# Shaping a nanobody interface against a Streptomyces NIPSNAP domain protein

A surface that mixes greasy and charged groups poses a chemical problem: a binder must cover the hydrocarbon without stripping water from polar atoms and leaving them unpaired. This site, on a NIPSNAP domain-containing protein from Streptomyces, is such a surface. Its helices, strands and loops present aliphatic and aromatic side chains alongside arginines, glutamines and exposed backbone.

The target sequence is: MTENGTPKLPYTEGSVWSLQFIQVKPGATSKYLDHLRGTWTPLMEEAKRQGVLTGYRILMGPPSGADDWNVLLVVEVPNMSSLDGYGQKIAAIEAGIRNGEHPTGTAELRGVLGAKLVREITLH

The binder is a 116-residue nanobody with this starting sequence: QLQLVESGGGLVQAGGSMRLSCAASGTIIFFYMGWHRQAPGKQRELVAKILFDATKYDDSVKGRFTISRDNTKNTVYLQMNSLKVEDTAVYYCAAATLDGDEDDYWGQGTQVTVSS

The two are predicted to dock like this:
Amino acid sequence: MTENGTPKLPYTEGSVWSLQFIQVKPGATSKYLDHLRGTWTPLMEEAKRQGVLTGYRILMGPPSGADDWNVLLVVEVPNMSSLDGYGQKIAAIEAGIRNGEHPTGTAELRGVLGAKLVREITLH
Amino acid sequence: QLQLVESGGGLVQAGGSMRLSCAASGTIIFFYMGWHRQAPGKQRELVAKILFDATKYDDSVKGRFTISRDNTKNTVYLQMNSLKVEDTAVYYCAAATLDGDEDDYWGQGTQVTVSS
Repeated sequence: MTENGTPKLPYTEGSVWSLQFIQVKPGATSKYLDHLRGTWTPLMEEAKRQGVLTGYRILMGPPSGADDWNVLLVVEVPNMSSLDGYGQKIAAIEAGIRNGEHPTGTAELRGVLGAKLVREITLH
Repeated sequence: QLQLVESGGGLVQAGGSMRLSCAASGTIIFFYMGWHRQAPGKQRELVAKILFDATKYDDSVKGRFTISRDNTKNTVYLQMNSLKVEDTAVYYCAAATLDGDEDDYWGQGTQVTVSS
């Protein structure tokens, strides 16, 4: 059912979100955040400015246990079709921002526990 | 942790074809995924990488190898055509995120042997 062509679901679908689950190593939080500020955030800001993504977030909190994430990197795009050409656009932005300089030792600061692609929903 | 498992390697005659697969334990959509290879006595080298629809190849394999992915199966492929003896190596699948500057995850490797 729906009056406006929306599928017969108890919810409406919204944006697509990429979630990257980060476990920052003990003692490495300040250095990892500086790394993000110098590398990841400029990439996200330029991608947002170009309309490649609509938003990004860095979420930080205490882990639930020793094997849990403590930083969550979030990227929002408006729909699945926004991912067409995404890789080429990101690669071009990255090349322009990085200017051949490579931070090293990121793996010494954090592990990546995994990633998830999710869809925002709004219940009726 | 993301786990990568390669398959599809083996023995093949020069001029032949082979397809490698790399199954990931989670979603790979926002990862750089890639194939590297290491021949006996040589350093590991990048063969191909992919982010969404963007690909990059080492010059020695351009036109012969094709990297692709199936996001619904969380799997990356390397189609290898016109194989040469110098393609003999252990092939490794790798993954990296955009917050890093190097590959974070590696598979165990799969042997490809090209006989003349």

All structures and binding outcomes here are computed, and none is measured in an experiment. Residues are numbered sequentially along each chain, without an antibody numbering scheme.

Initially, the binder's CDR1 loop lies against target residues including Leu83, Tyr86 and Leu117. CDR2 covers the helix around target Gly87, while CDR3 reaches target Trp40, Leu43 and Arg110. Each variant is compared with its parent, the best design at that point.

## Variant 1

Leucine in place of Phe30, with tryptophan in place of Phe31, is predicted to be beneficial. Leu30 still rests on target Leu83 and Tyr86 but no longer reaches Ser18 or Leu117. Trp31 keeps target Ala115 and extends to Val112, while binder Asp53 gains a hydrogen bond to the backbone of target Gly87. The broader indole may offset the lost packing, although the two effects cannot be separated. Both substitutions are carried forward.

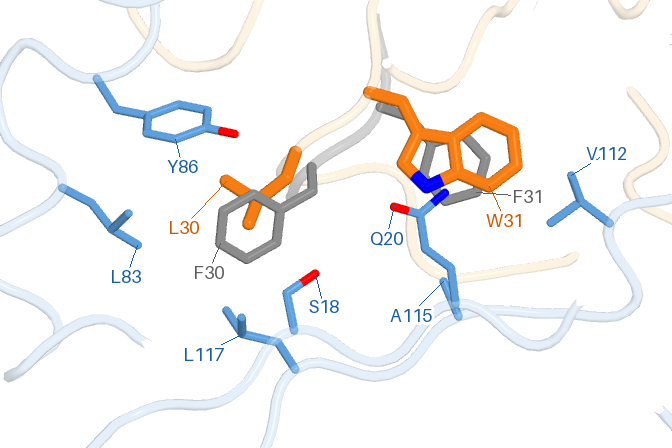
Leucine in place of Phe30 and tryptophan in place of Phe31, with old side chains gray, new ones orange, and target residues including Leu83, Tyr86, Val112 and Ala115 blue. These views use one predicted model apiece and draw its polar contacts as dashes; the text follows the consensus of the predictions, so the two can differ.

## Variant 2

With threonine in place of Leu51, histidine in place of Ala54 and phenylalanine in place of Thr97, the modelled interface deteriorates sharply. No reliable binding arrangement emerges, so only the old contacts offer clues. Leu51 and Ala54 sit against the helix around target Gly87, and Thr97 hydrogen-bonds to target Arg110, which a phenyl ring cannot do in the same way. The parent stays.

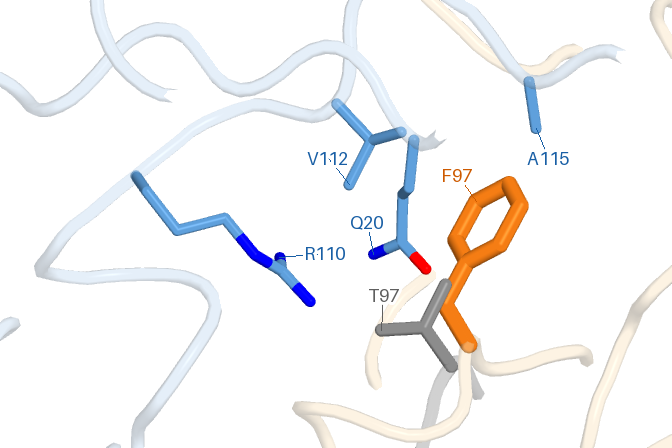
Phenylalanine in place of Thr97, with target Gln20, Arg110 and Val112.

## Variant 3

Methionine in place of Leu51, phenylalanine in place of Leu98 and aspartate in place of Glu102 together underperform badly in silico. Met51 loses target Tyr86, and Phe98 exchanges leucine's packing against target Leu43 and Ile90 for a backbone hydrogen bond to Gln20. Asp102 gains hydrogen bonds along the target backbone from Gly105 to Ala107, but these apparently cannot repay the lost hydrophobic fit. None is kept.

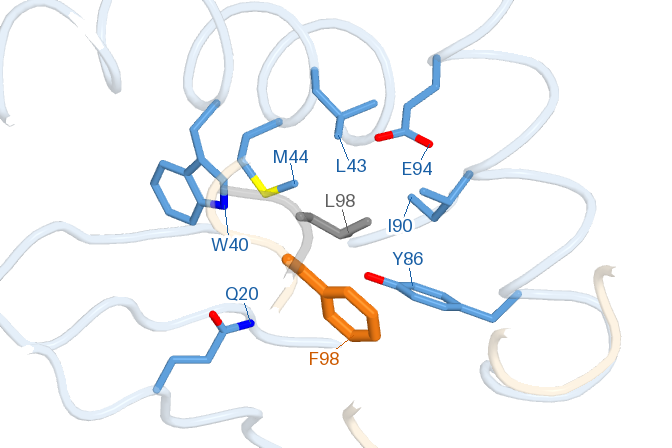
Phenylalanine in place of Leu98, with target Gln20, Trp40, Leu43 and Ile90.

## Variant 4

Given tryptophan in place of binder Tyr32, leucine in place of Phe52 and proline in place of Asp103, the modelled interface improves. Trp32, whose ring nitrogen can act as a donor, preserves the hydrogen bond to target Glu94 and shifts its packing to Ala91. Leu52 covers target Leu83 and Tyr86 as phenylalanine did, and neighbouring binder Asp53 gains hydrogen bonds to target Gln88. Position 103 has no stable target contact before or after, so any contribution from proline is probably indirect. This variant becomes the parent.

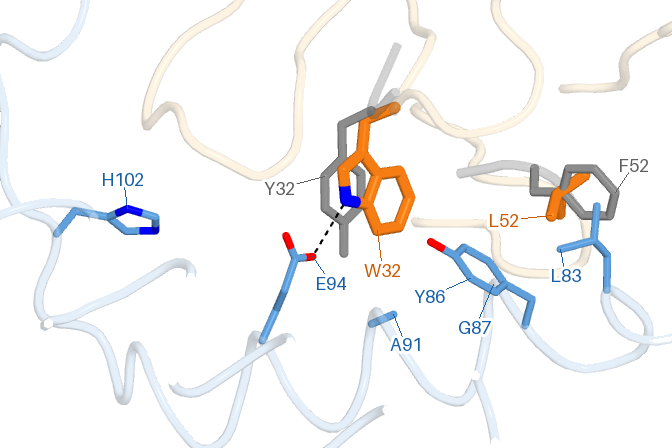
Tryptophan in place of binder Tyr32 and leucine in place of Phe52, with target Leu83, Tyr86, Ala91 and Glu94.

## Variant 5

Phenylalanine in place of Leu30, paired with lysine in place of Asp99, is predicted to be strongly deleterious. The complex cannot be modelled with confidence. In the parent, Asp99 forms a salt bridge with target Arg110 and hydrogen bonds with target Gln20 and Tyr32. Reversing the charge beside an arginine is a plausible cause, though it is not tested alone. The parent is retained.

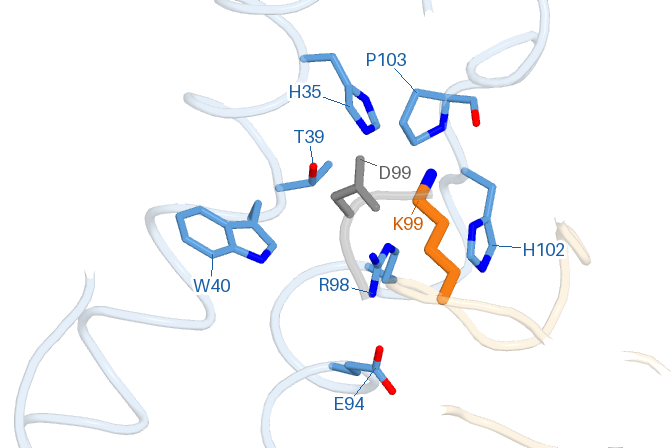
Lysine in place of Asp99, laid onto the parent's pose, with target His35, Trp40, Glu94 and Arg98.

## Variant 6

A variant carrying phenylalanine in place of Leu98, arginine in place of Asp104 and histidine in place of Tyr105 greatly underperforms in silico. Its placement on the target is uncertain. Arginine puts a positive charge where Asp104 pairs with target Arg110, while the other substitutions alter side chains that lie against target Leu43, Ile90 and Val112. Repulsion and poor fit could both contribute, and the variant is dropped.

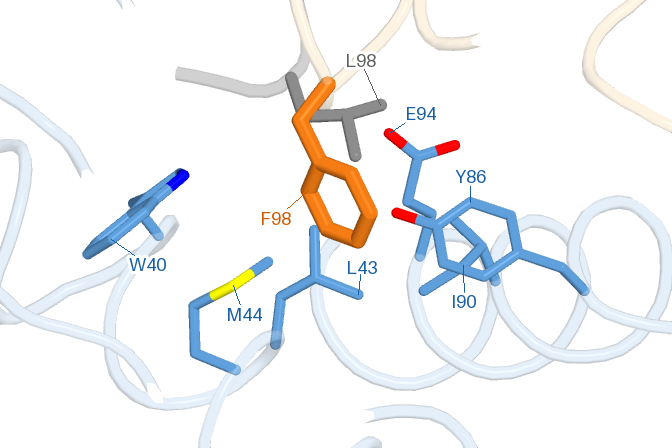
Phenylalanine in place of Leu98, superimposed on the parent's pose, with target Trp40, Leu43 and Ile90.

## Variant 7

With phenylalanine in place of Asp53 and serine in place of Asp99, the modelled interface deteriorates severely. Asp53 hydrogen-bonds to the backbone of target Gly87 and Gln88, whereas Phe53 only grazes Gln88. Ser99 hydrogen-bonds to target Gln20, Tyr32 and Arg110, but a neutral hydroxyl cannot sustain the salt bridge. Either loss may matter, and both aspartates stay.

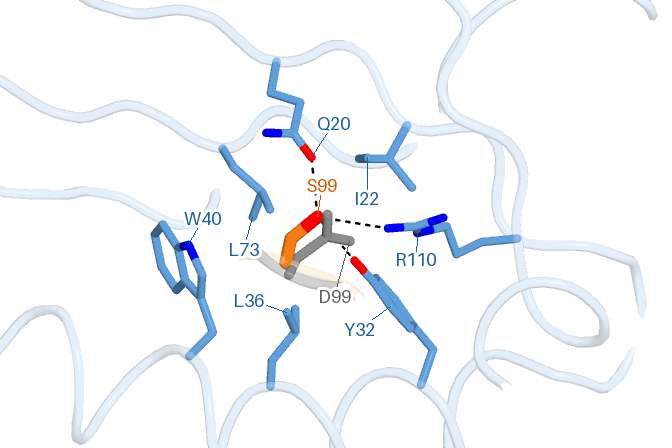
Serine in place of Asp99, with target Gln20, Tyr32, Trp40 and Arg110.

## Variant 8

Serine in place of Asp53 plus phenylalanine in place of Thr97 is predicted to be highly deleterious. Ser53 gives up aspartate's bonds to the target backbone. Phe97 finds new packing against target Trp40 and Leu73 but loses Val112 and the hydrogen bond to Arg110, and binder Asp99 lets go of target Gln20. Added hydrophobic contact seems a poor exchange for these polar interactions. The parent stands.

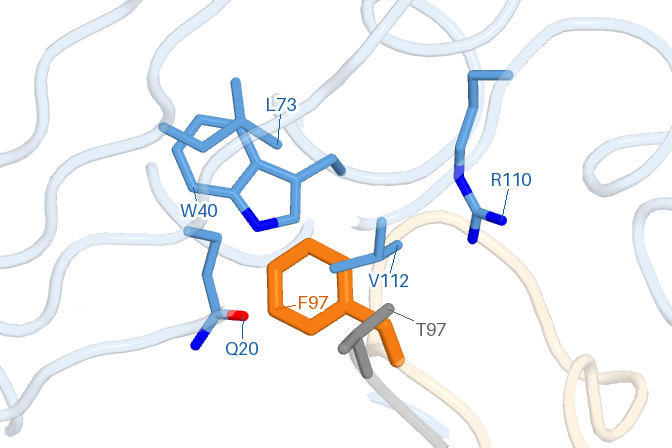
Phenylalanine in place of Thr97, with target Gln20, Trp40, Leu73 and Arg110.

## Variant 9

Combining phenylalanine in place of Leu30, tyrosine in place of Trp32 and aspartate in place of Glu102 underperforms by a wide margin in silico. Phe30 adds target Ser18 and Leu117, and Asp102 bonds to the backbone of target Gly105. However, binder Tyr32 lacks tryptophan's contact with target Ala91, Leu51 leaves target Tyr86, and Asp99 loses its bond to target Gln20. The contacts single out no cause, and the set is rejected.

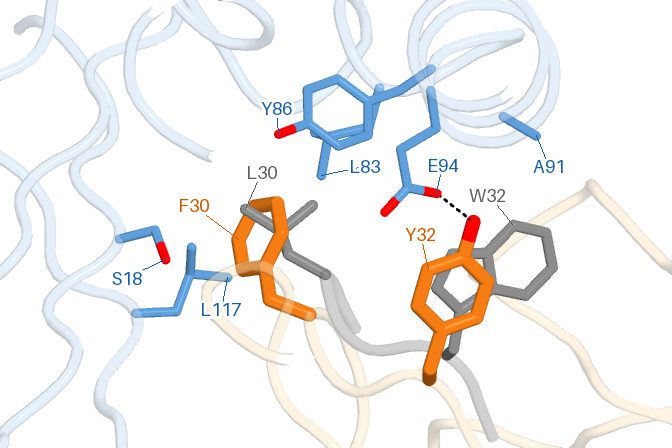
Phenylalanine in place of Leu30 and tyrosine in place of Trp32, with target Ser18, Ala91, Glu94 and Leu117.

## Variant 10

Combining phenylalanine in place of Leu30 with valine in place of Asp104 outperforms the parent in silico. Where leucine meets target Leu83 and Tyr86, the ring settles against Ser18, Val77 and Leu117. Val104 forfeits the salt bridge to target Arg110 but stays against target Val112, a suitable neighbour for a nonpolar side chain. Binder Gln1 also regains a backbone hydrogen bond with target Leu113. This particular salt bridge appears dispensable here, though neither substitution can take sole credit. Both pass into the new parent.

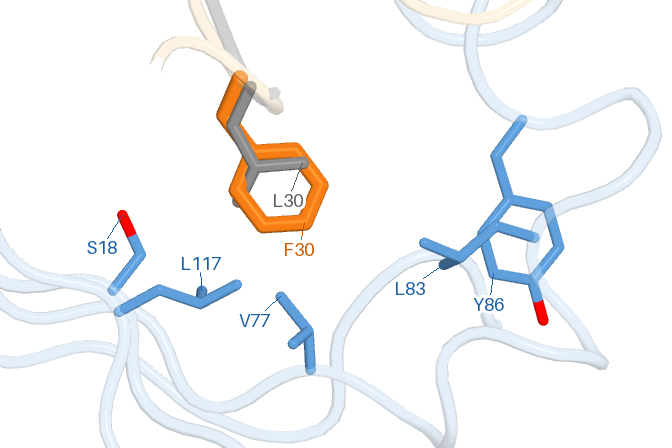
Phenylalanine in place of Leu30, with target Ser18, Val77 and Leu117.

## Variant 11

Glutamate in place of Phe30, leucine in place of Ala54 and methionine in place of Leu98 are jointly predicted to be very deleterious. There is no dependable model of the complex. Glutamate would bring charge toward the hydrophobic target Val77 and Leu117, and leucine might crowd the spot where alanine meets target Gly87 and Gln88. The parent is unchanged.

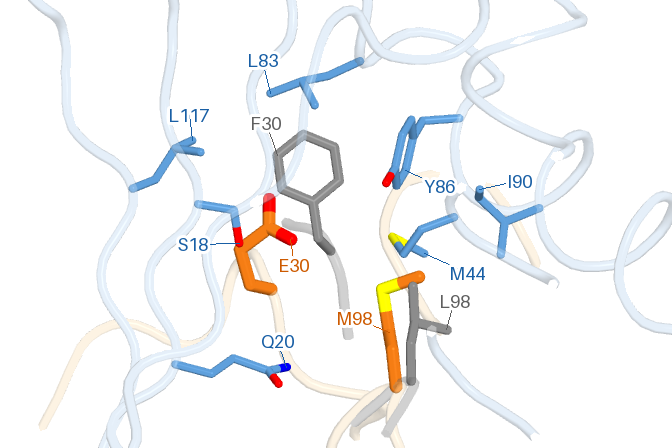
Glutamate in place of Phe30 and methionine in place of Leu98, with target Ser18, Met44, Ile90 and Leu117.

## Variant 12

With asparagine in place of Leu52 and lysine in place of Leu98, the modelled interface deteriorates drastically. No convincing bound position is found. The parent's Leu52 covers target Tyr86 and Gly87, and its Leu98 covers target Leu43 and Ile90. Polar replacements would probably pay to shed water there and receive little in return. Both leucines remain.

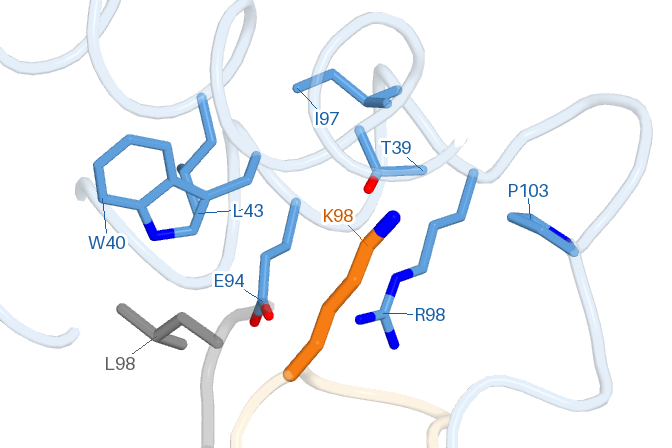
Lysine in place of Leu98, overlaid on the parent's pose, with target Trp40, Leu43 and Glu94.

## Variant 13

Tyrosine in place of Trp32, alongside aspartate in place of Glu102, underperforms heavily in silico. Binder Tyr32 holds the hydrogen bond to target Glu94 but loses Ala91. Asp102 bonds to the backbone of target Thr106 and Ala107, where glutamate scarcely makes contact. As in variant 9, new hydrogen bonds do not rescue this pair, and the cost cannot be assigned to either member. Neither is adopted.

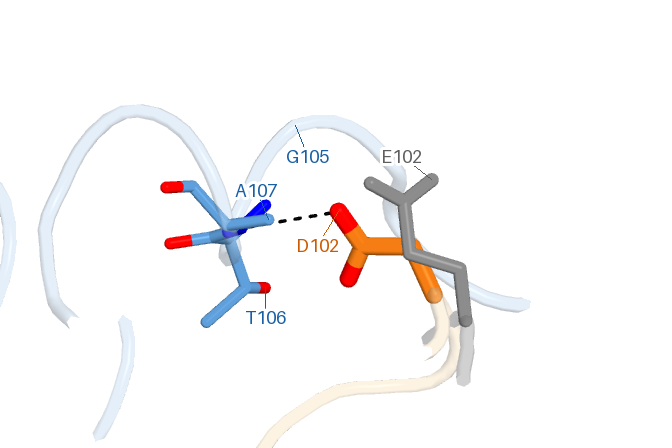
Aspartate in place of Glu102, with target Gly105, Thr106 and Ala107.

## Variant 14

Valine in place of Thr27 and isoleucine in place of Phe30 are predicted to be deleterious together. Val27 loses target Lys116 and only brushes Leu117. Ile30 touches target Tyr86 instead of Ser18, Val77 and Leu117, and binder Gln1 loses its bond to target Leu113. The nanobody appears to loosen along this target strand, so the parent stays.

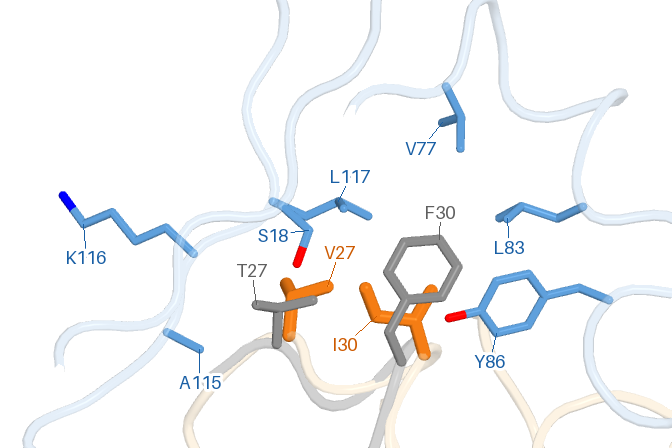
Valine in place of Thr27 and isoleucine in place of Phe30, with target Val77, Tyr86, Lys116 and Leu117.

## Variant 15

The variant with tyrosine in place of Thr27 and threonine in place of Leu52 underperforms in silico. Tyr27 retains target Leu117 but not Lys116, and the bond between binder Gln1 and target Leu113 disappears again. Thr52 keeps target Tyr86 and adds a hydrogen bond to the Gly87 backbone, which seemingly does not compensate. The variant is set aside.

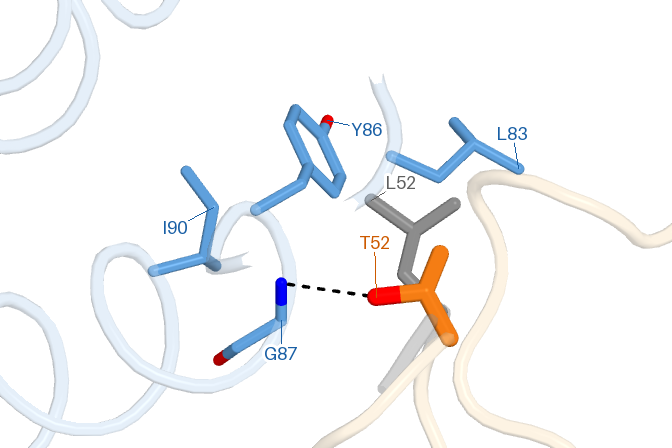
Threonine in place of Leu52, with target Leu83, Tyr86, Gly87 and Ile90.

## Variant 16

Given valine in place of Thr27 and valine in place of Leu98, the modelled interface deteriorates greatly. Val27 again makes only glancing contact with target Leu117. Val98, a carbon shorter than leucine, reaches target Leu43 but not Ile90. The larger setback than in variant 14 hints that reach matters at position 98, although the comparison does not isolate it. The parent is kept.

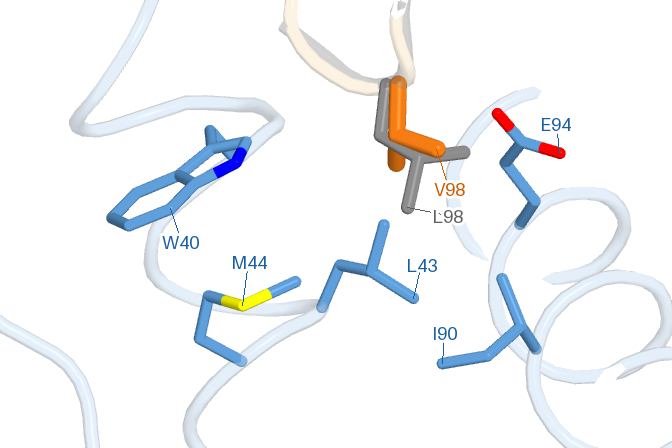
Valine in place of Leu98, with target Trp40, Leu43 and Ile90.

## Variant 17

Glycine in place of Leu52, with histidine in place of Thr97, is predicted to be severely deleterious. Lacking a side chain, Gly52 loses contact with target Tyr86. His97 hydrogen-bonds to target Gln20 but abandons Arg110 and Val112. Lost packing and a redirected hydrogen bond may both count, and neither substitution is retained.

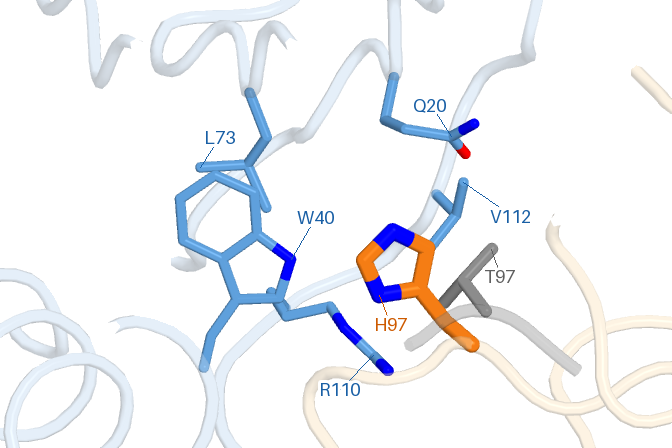
Histidine in place of Thr97, with target Gln20, Arg110 and Val112.

## Variant 18

Threonine in place of Leu52 together with glycine in place of Ala54 underperforms markedly in silico. The nanobody cannot be placed reliably. Both substitutions remove hydrocarbon facing target Tyr86 through Gln88, and glycine may also make CDR2 more flexible. Thr52 allows a defined complex in variant 15, which casts suspicion on glycine or on the combination. The parent remains.

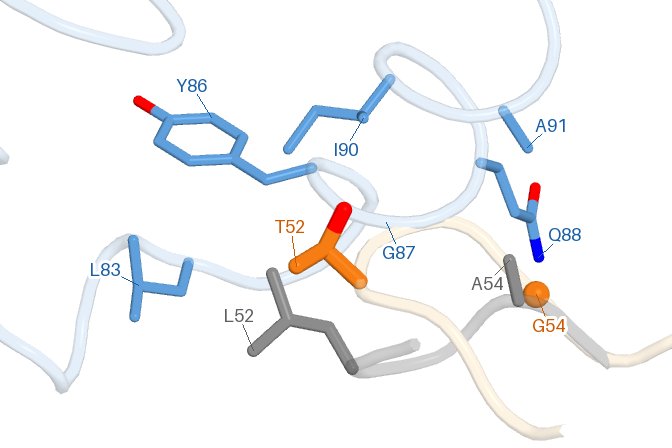
Threonine in place of Leu52 and glycine in place of Ala54, laid onto the parent's pose, with target Tyr86, Gly87 and Gln88.

## Variant 19

With serine in place of Asp53, methionine in place of Thr97 and phenylalanine in place of Glu102, the modelled interface deteriorates steeply. No trustworthy complex results. Serine may again fail to reproduce aspartate's bonds to the target backbone, and methionine lacks threonine's hydroxyl for target Arg110. Glu102 hardly meets the target, so its contacts explain little. The substitutions are discarded.

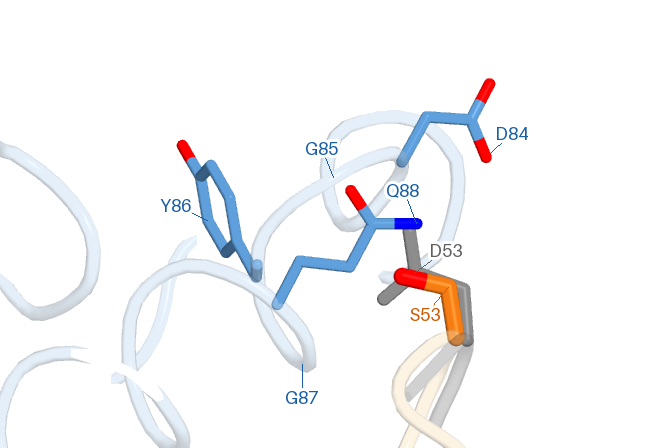
Serine in place of Asp53, superimposed on the parent's pose, with target Gly85, Gly87 and Gln88.

## The resulting design

Variant 10 is the best overall, and its sequence is: QLQLVESGGGLVQAGGSMRLSCAASGTIIFWWMGWHRQAPGKQRELVAKILLDATKYDDSVKGRFTISRDNTKNTVYLQMNSLKVEDTAVYYCAAATLDGDEPVYWGQGTQVTVSS

It far outperforms the starting nanobody in silico, and its interface is predicted with confidence. It differs from the start by Trp31, Trp32, Leu52, Pro103 and Val104, with position 30 back at phenylalanine.

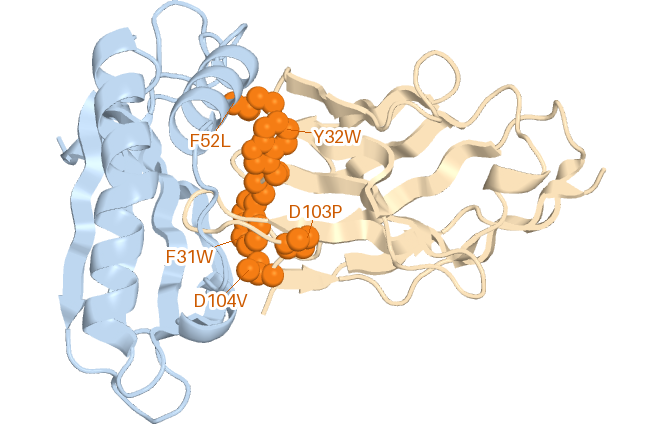
The whole final complex, with the target pale blue, the binder pale orange and side chains that differ from the start as orange spheres.

## What this target wants from a binder

Because the substitutions come in groups, preferences at single positions are inferences. In CDR3, the predictions favor a leucine flanked by compact polar residues. Leu98 spans target Leu43 and Ile90, Thr97 hydrogen-bonds to target Arg110, and Asp99 pairs with that arginine while bonding to target Gln20 and Tyr32. Every variant altering one of these three is predicted to be strongly deleterious. Further along, Val104 and Tyr105 cover target Val112, with no apparent need for an acid at 104.

In CDR2, the predictions favor Leu51 and Leu52 against target Ile90 and Tyr86 respectively, Asp53 bonded to the target backbone around Gly87, and a small alanine at 54. In CDR1, they favor Thr27 beside target Lys116, followed by aromatic rings: Phe30 on target Val77 and Leu117, Trp31 on target Ala115, and Trp32 linking target Ala91 and Glu94.

The predictions argue against charge on the hydrophobic patches, bulky residues at binder position 97, loss of the acid at 53 or 99, and smaller side chains at 52 or 98. They also give no support to aspartate at 102, whose added hydrogen bonds appear only in variants that underperform in silico.